A nanobody against enamine/imine deaminase

The starting design was a nanobody modelled against a loop-rich surface of enamine/imine deaminase.

Target sequence: MTVTHHDSNARMSQITVHNGTVYLAGQVPSDPSADMRGQTEQVLARIDDLLARAGTSKAQLIAAQIWVTSMAEFDQMNAAWDSWVVPGRPPVRAAVEAKLAKPEWKVEIMVTAALPEG

Starting nanobody: EVQVVESGGGLVQPGGSLRLSCAASGFTFSFSKTVVGWYRQAPGNQHERVAIILATGITAYPDSVKGRFTISRDNAKNTGYLQMNSLKSEDTAVYYCAAIEVGPYLTFYWGQGTQVTVSS

A model of the two together, with the target as the first chain:
């Protein structure tokens, strides 16, 4: 089977790999007392860690889905994102408003990336 | 200075086997934390990844070589390997090893390349 699963529990994997593509589970902030910018920074730092565990980096991002709980805070999310994304190598992106699984979470981000292509 | 040196290439008949080695040295970081990749380039073609092994031991292969090529690593020797079985004429290429430092950016430390020629 070509799909591999990593950092898994009974419900889900944090990382799957198929055909040279890395899929991360949606990431949420660990300390939700932070504002939108701070929560987004925590999420992006977690994504960096998972991509590194998968042997790649944000320079290989393919796609990002962003959910925010309030569009009023969209610019705060983008401030963190714009500081983090690799110049010249942004992924395709959608960012939309949605309720998240816990009311204190302001942001969730799910990404895919390529394994190092050389 | 990080150095990566490939060896083990050569001329082989279709259906034959070769084992490539990728010796790395001069790291300021641990080889065991790198990703090792094998890449190949035939004349007139773009570079393609043929095998990758993560620090965790997780591997991936494109369909063109899956089941025939096996990547491995020996972290005690700072060495990666590519076992190539059931070789075909379309496997003829220069094979490059990379040790890959993973951070906010990827840093590739390339070897010089080793020629593999599959021909009757």
């Amino acid at each position: 089977m070509t799909v591999t699963h990593h950092d898994s529990n009974a419900r889900m994997s944090q990382i799957t790999v198929h055909n040279g593509t890395v899929y991360l589970a949606g990431q949420v902030p660990s300390d939700p007392s932070a504002d939108m910018r701070g929560q987004t920074e925590q999420v992006l730092a977690r994504i960096d860690d998972l991509l590194a565990r998968a042997g790649t980096s944000k320079a290989q991002l393919i796609a990002a889905q962003i959910w925010v709980t309030s569009m009023a805070e969209f610019d705060q999310m983008n401030a963190a994102w714009d500081s983090w994304v690799v110049p010249g190598r942004p992924p395709v992106r959608a960012a939309v408003e949605a309720k998240l699984a816990k009311p204190e979470w302001k942001v969730e981000i799910m990404v895919t990336a390529a394994l190092p292509e050389g | 200075e990080v150095q990566v040196v490939e060896s083990g290439g050569g001329l082989v008949q279709p259906g034959g086997s070769l084992r490539l080695s990728c010796a790395a040295s001069g790291f300021t970081f641990s080889f065991s934390k790198t990703v090792v990749g094998w890449y190949r380039q035939a004349p007139g073609n773009q570079h393609e990844r043929v095998a990758i092994i993560l620090a965790t031991g997780i591997t991936a292969y494109p369909d063109s070589v899956k089941g025939r090529f096996t990547i491995s690593r020996d972290n005690a020797k700072n060495t990666g390997y590519l076992q190539m079985n059931s070789l075909k004429s379309e496997d003829t290429a220069v094979y490059y090893c990379a040790a890959i430092e993973v951070g906010p950016y990827l840093t590739f430390y390339w070897g010089q390349g080793t020629q593999v020629t599959v021909s009757s």

All structures and binding outcomes here were predicted from modelled interfaces, not measured. Residues are numbered sequentially along each chain, without an antibody numbering scheme.

The nanobody held the target's C-terminal tail, Leu115 to Gly118. Its framework residues Tyr39 and Arg49 hydrogen-bonded to the tail's backbone, while Ile52, Ile100, Phe108 and Trp110 lay against the same segment. Binder Val35, Leu54 and Val102 met a second patch, the helix end and loop around target Gly55, and Leu106 of CDR3 bridged the two patches. Each candidate was made from and compared with the reference, the best design up to that point.

1. Mutating Glu101 to Arg left predicted affinity about the same. Neither side chain at this CDR3 position kept steady contact with the target, which probably explains why a charge reversal was tolerated. The starting design remained the reference.

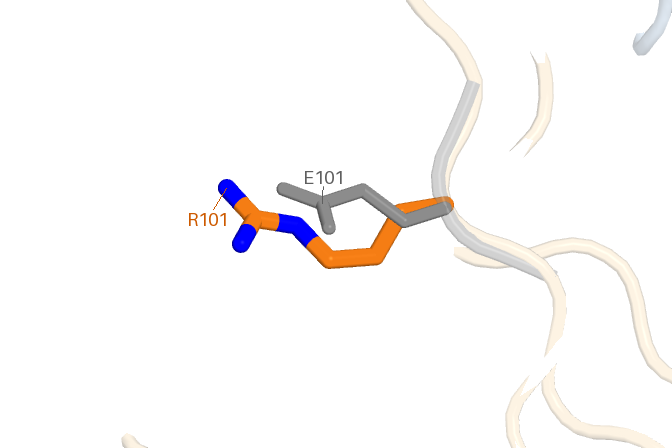
Glu101 to Arg, with the old side chain gray and the new one orange; target residues, blue in close-ups, are too distant to appear. Throughout, dashed lines are the polar contacts of just the one model drawn; a bond that most other predictions lack is treated as absent in the text.

2. With Tyr105 to Ala and Leu106 to Arg, computed binding went down sharply. In CDR3, Tyr105 had rested on target Val86, and Leu106 on target Thr56, Ser57, Gln60 and Pro116. The candidate could not be placed reliably, and the harm could not be apportioned between the mutations.

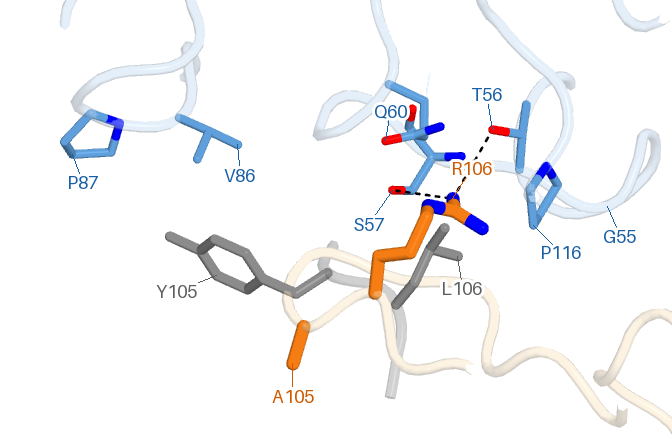
Tyr105 to Ala and Leu106 to Arg, near target Thr56, Gln60, Val86 and Pro116.

3. Leu106 to Gln alone decreased predicted affinity. Again no dependable binding geometry emerged. Glutamine is close to leucine in size but polar, suggesting that the space between the target's loop and Pro116 suited a hydrophobic side chain.

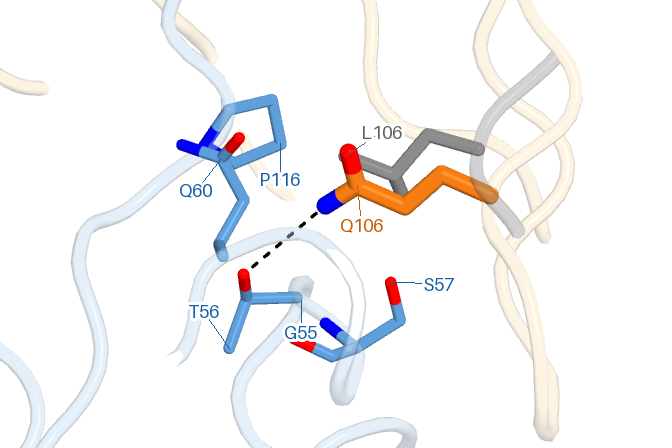
Leu106 to Gln, among target Thr56, Ser57, Gln60 and Pro116.

4. Phe108 to Tyr was predicted to be advantageous, and this candidate became the reference. The CDR3 ring still lay on target Pro116 and Gly118, and the residue now hydrogen-bonded to the backbone of Glu117 and Gly118. The added hydroxyl apparently outweighed binder Leu54's loss of contact with target Ala54 and Gly55.

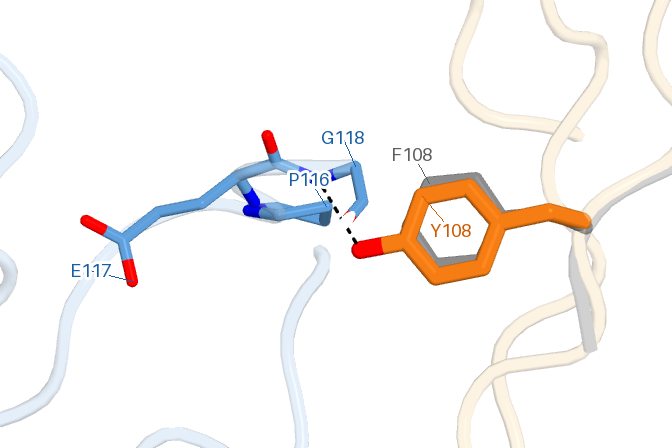
Phe108 to Tyr, beside target Pro116, Glu117 and Gly118.

5. Gly103 to Ser with Tyr108 to Arg made predicted affinity fall steeply. Binder Gly103 had only grazed target Ser57, whereas Tyr108 had both packed and bonded against the tail. Losing the ring was a plausible cause, but with paired mutations and no trustworthy model of the complex, this remained unproven.

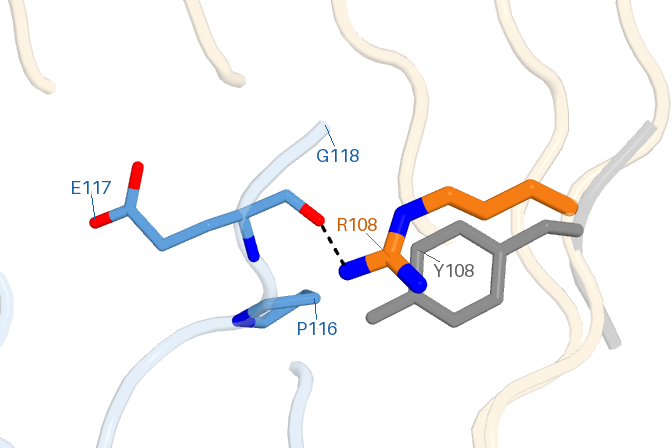
Tyr108 to Arg, with target Pro116 to Gly118.

6. Ala60 to Leu in CDR2 and Val102 to Ile in CDR3 together lowered computed binding. Leu60 reached target Thr4, Val17 and Leu115, where alanine had made little contact, while Ile102 kept target Ala52 and Thr56 but lost Gly55. New hydrogen bonds formed to the target's N-terminus, yet binder Arg49 and Ile52 both let go of Leu115. Gains at the edge seemed not to repay losses near the centre.

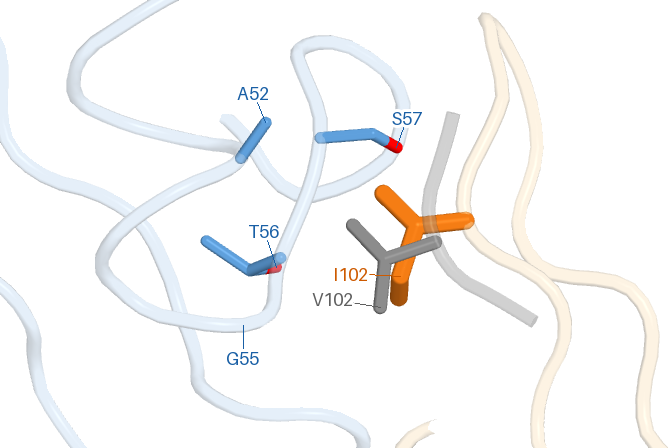
Val102 to Ile, near target Ala52, Gly55, Thr56 and Ser57.

7. The predicted effect of Gly103 to Ala with Tyr108 to Ile was strongly negative. Isoleucine has neither the ring nor the hydroxyl that tyrosine had presented to the tail, and alanine may have restricted the CDR3 backbone. The binding geometry was too uncertain to distinguish these explanations.

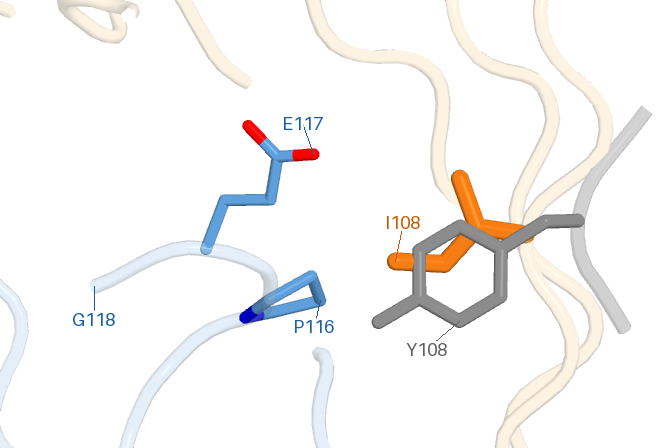
Tyr108 to Ile, alongside target Pro116 to Gly118.

8. Val35 to Thr in CDR1 and Leu54 to Gly in CDR2 increased predicted affinity, and both were carried forward. Threonine, similar in shape to valine, kept the packing on target Gly55 and added a hydrogen bond to its backbone. Gly54 gave up the contact that leucine had by then made with target Leu115, and only brushed Arg53 and Gly55. Its small size may have let CDR2 settle closer, since binder Thr56 now packed and hydrogen-bonded with target Arg53, and binder Ile58 reached target Ala54. Binder Arg49 and Val102 lost some contacts, and neither mutation was tested alone.

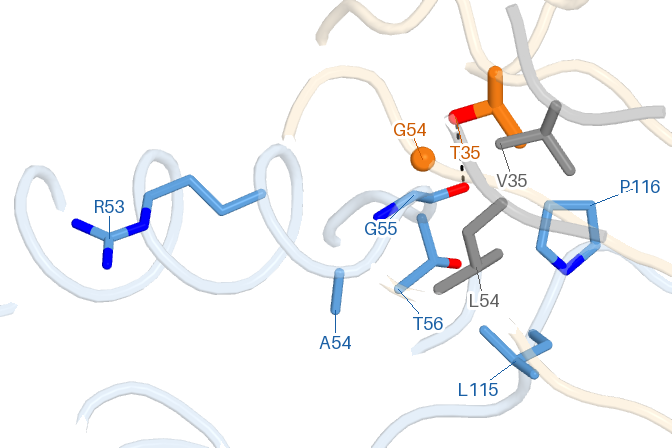
Val35 to Thr and Leu54 to Gly, with target Arg53 to Thr56, Leu115 and Pro116.

9. Val102 to Pro with Tyr108 to Trp was predicted to be very damaging. Proline lost the contact with target Ala52, and tryptophan covered the tail without hydrogen-bonding to it. Binder Arg49 gained a salt bridge to target Glu117, but binder Thr56 lost its bond to Arg53, and the backbone of binder Pro104 lost its bonds to target Ser57 and Ala59. CDR3 had probably shifted.

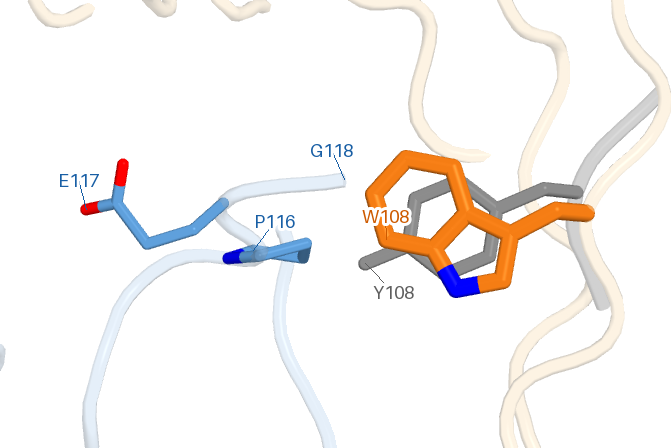
Tyr108 to Trp, beside target Pro116 to Gly118.

10. When Gly54 to Leu was combined with Thr56 to Ile, predicted affinity fell greatly. The restored leucine touched target Ala54, which binder Ile58 no longer reached. Ile56 lay on target His6, without threonine's packing and hydrogen bond at Arg53. This was consistent with bulk at binder position 54 displacing CDR2 from the helix end.

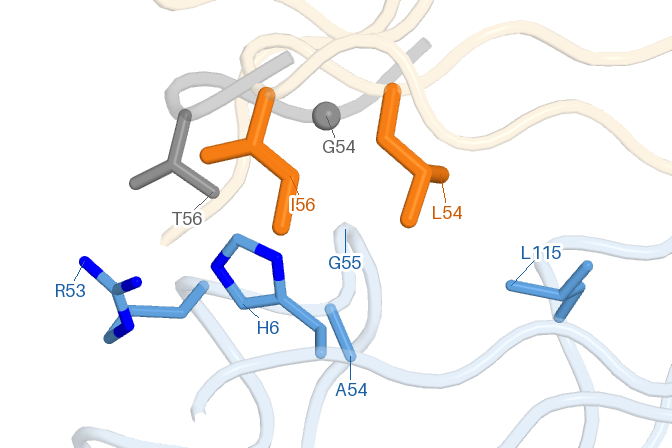
Gly54 to Leu and Thr56 to Ile, near target His6, Arg53, Ala54 and Gly55.

11. Thr35 to Asn sent computed binding far down. Asparagine retained both the packing and the hydrogen bond at target Gly55. Elsewhere, binder Pro104 lost its bond to target Ala59, and binder Arg49 regained its bond to Leu115. These modest changes did not explain so large a drop.

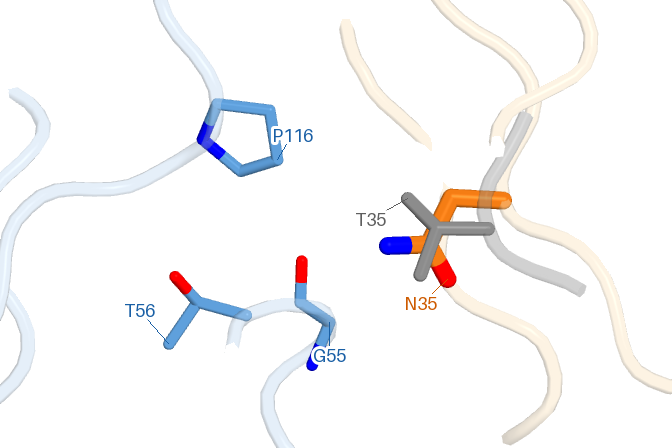
Thr35 to Asn, with target Gly55, Thr56 and Pro116.

12. Val102 to Asn and Gly103 to Thr had a negative predicted effect. Asn102 only skimmed the surface around target Ala52, and Thr103 found no stable partner. Binder Pro104 lost its bonds to target Ser57 and Ala59, as did binder Thr56 to Arg53, suggesting a disturbance beyond the mutated pair.

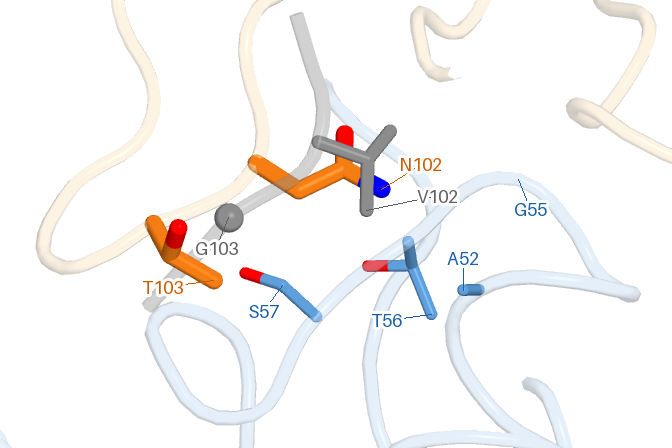
Val102 to Asn and Gly103 to Thr, near target Ala52 and Gly55 to Ser57.

13. Gly54 to Asp decreased predicted affinity severely. No reliable complex was obtained, but the glycine had sat close to target Arg53 and Gly55. A carboxylate there might have been both crowded and repelled by the backbone carbonyls at the helix end.

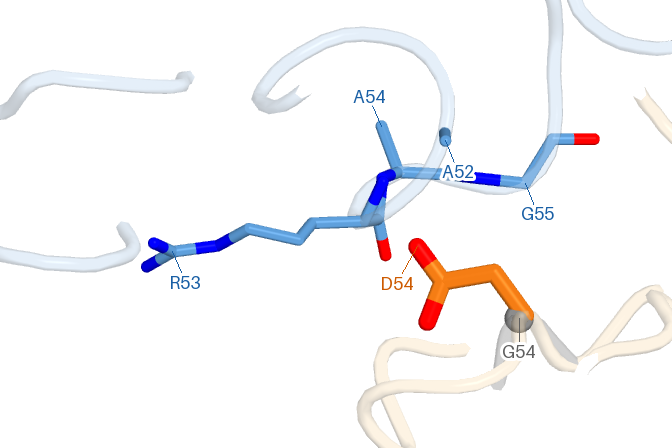
Gly54 to Asp, overlaid on the reference pose beside target Ala52 to Gly55.

14. With Thr56 to Ile and Tyr108 to Phe, computed binding went down. Both positions kept their packing, Ile56 on target Arg53 and Phe108 on Pro116 and Gly118, but both lost hydrogen bonds to the target backbone. Since candidate 4 had favored tyrosine over phenylalanine, that reversal probably contributed.

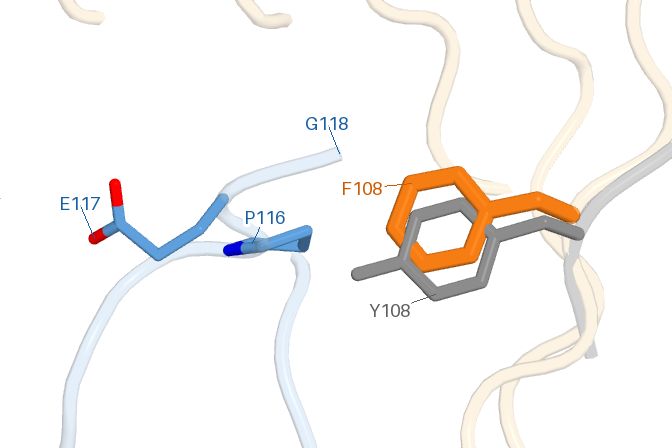
Tyr108 to Phe, alongside target Pro116 to Gly118.

15. Ala55 to Pro with Thr56 to Ile raised predicted affinity and gave a new reference. Where alanine had made no lasting contact, Pro55 rested on target Gly55, and Ile56 stayed on Arg53 without the hydrogen bond. Binder Ile58 reached target Val17, Val102 regained Gly55 and Arg49 bonded again to Leu115, although Pro104 lost its bond to Ala59. Proline may have stiffened CDR2 in a suitable shape, but its contribution was not isolated.

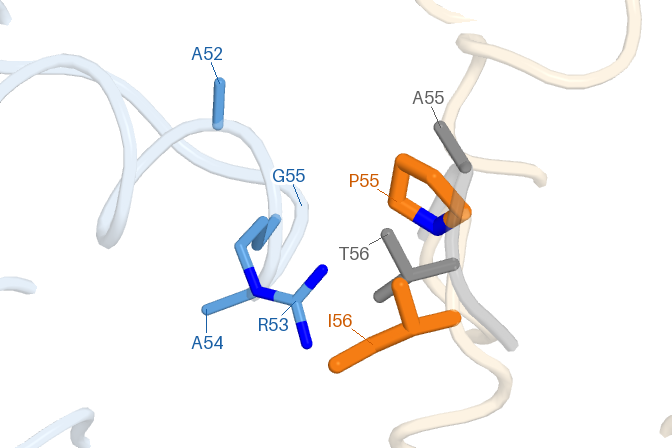
Ala55 to Pro and Thr56 to Ile, with target Ala52 to Gly55.

16. Leu106 to Glu with Tyr108 to Ser was predicted to be highly damaging. Glutamate made only glancing contact with target Gln60 and Pro116, and serine had no steady hold on the tail. Binder Tyr39 and Ile100 also lost their interactions with Pro116. New contacts, including a salt bridge from binder Arg49 to target Glu117, evidently could not replace the nonpolar enclosure of that proline.

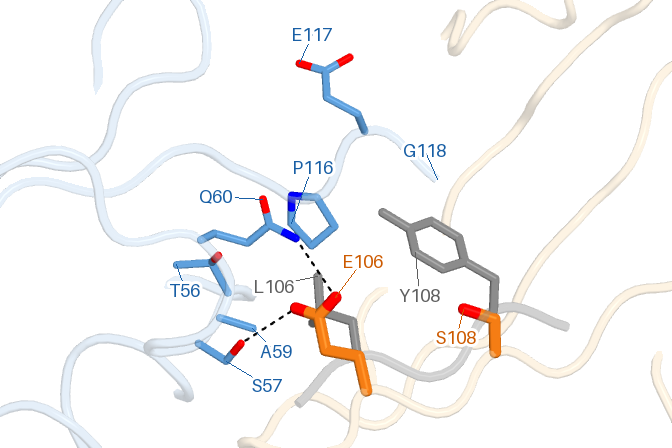
Leu106 to Glu and Tyr108 to Ser, near target Thr56, Ser57, Gln60 and Pro116 to Gly118.

17. After Thr35 to Tyr, predicted affinity fell markedly. The candidate had no convincing placement on the target. The ring was probably too large for the space where threonine had bonded to target Gly55.

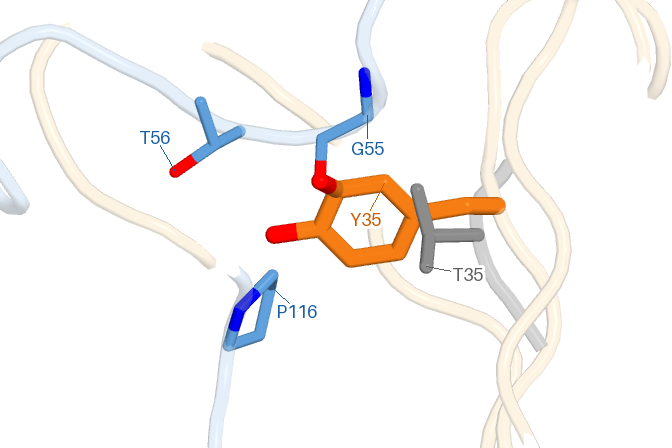
Thr35 to Tyr, beside target Gly55, Thr56 and Pro116.

Candidate 15 was the best overall, with computed binding far above the start and a confidently modelled interface. It carried Val35 to Thr, Leu54 to Gly, Ala55 to Pro, Thr56 to Ile and Phe108 to Tyr.

Final nanobody: EVQVVESGGGLVQPGGSLRLSCAASGFTFSFSKTTVGWYRQAPGNQHERVAIIGPIGITAYPDSVKGRFTISRDNAKNTGYLQMNSLKSEDTAVYYCAAIEVGPYLTYYWGQGTQVTVSS

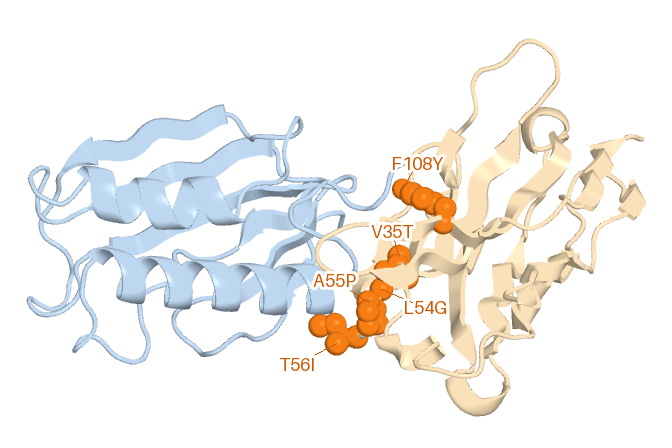
The final complex, with the target pale blue, the binder pale orange and side chains that differ from the start as orange spheres.

The predictions favor a binder that encloses target Pro116 in nonpolar side chains while hydrogen-bonding to the tail's backbone. Binder Leu106 and Tyr108 are central, the first as a hydrophobic bridge and the second as a ring bearing a hydroxyl. Tyr39, Arg49, Ile52, Ile100 and Trp110 support them, though these were never varied. At the target's helix end, the favored binder combination is a compact threonine at 35, glycine at 54, proline and isoleucine together at 55 and 56, and retained Ile58 and Val102.

The predictions disfavor polar or charged residues at binder position 106, replacement of Tyr108, and larger side chains at 35 or 54. Changes at 102 and 103 also warrant caution, although they were tried only alongside other mutations. Across these candidates, close fit and backbone hydrogen bonds appear to count for more than an added salt bridge or peripheral contacts.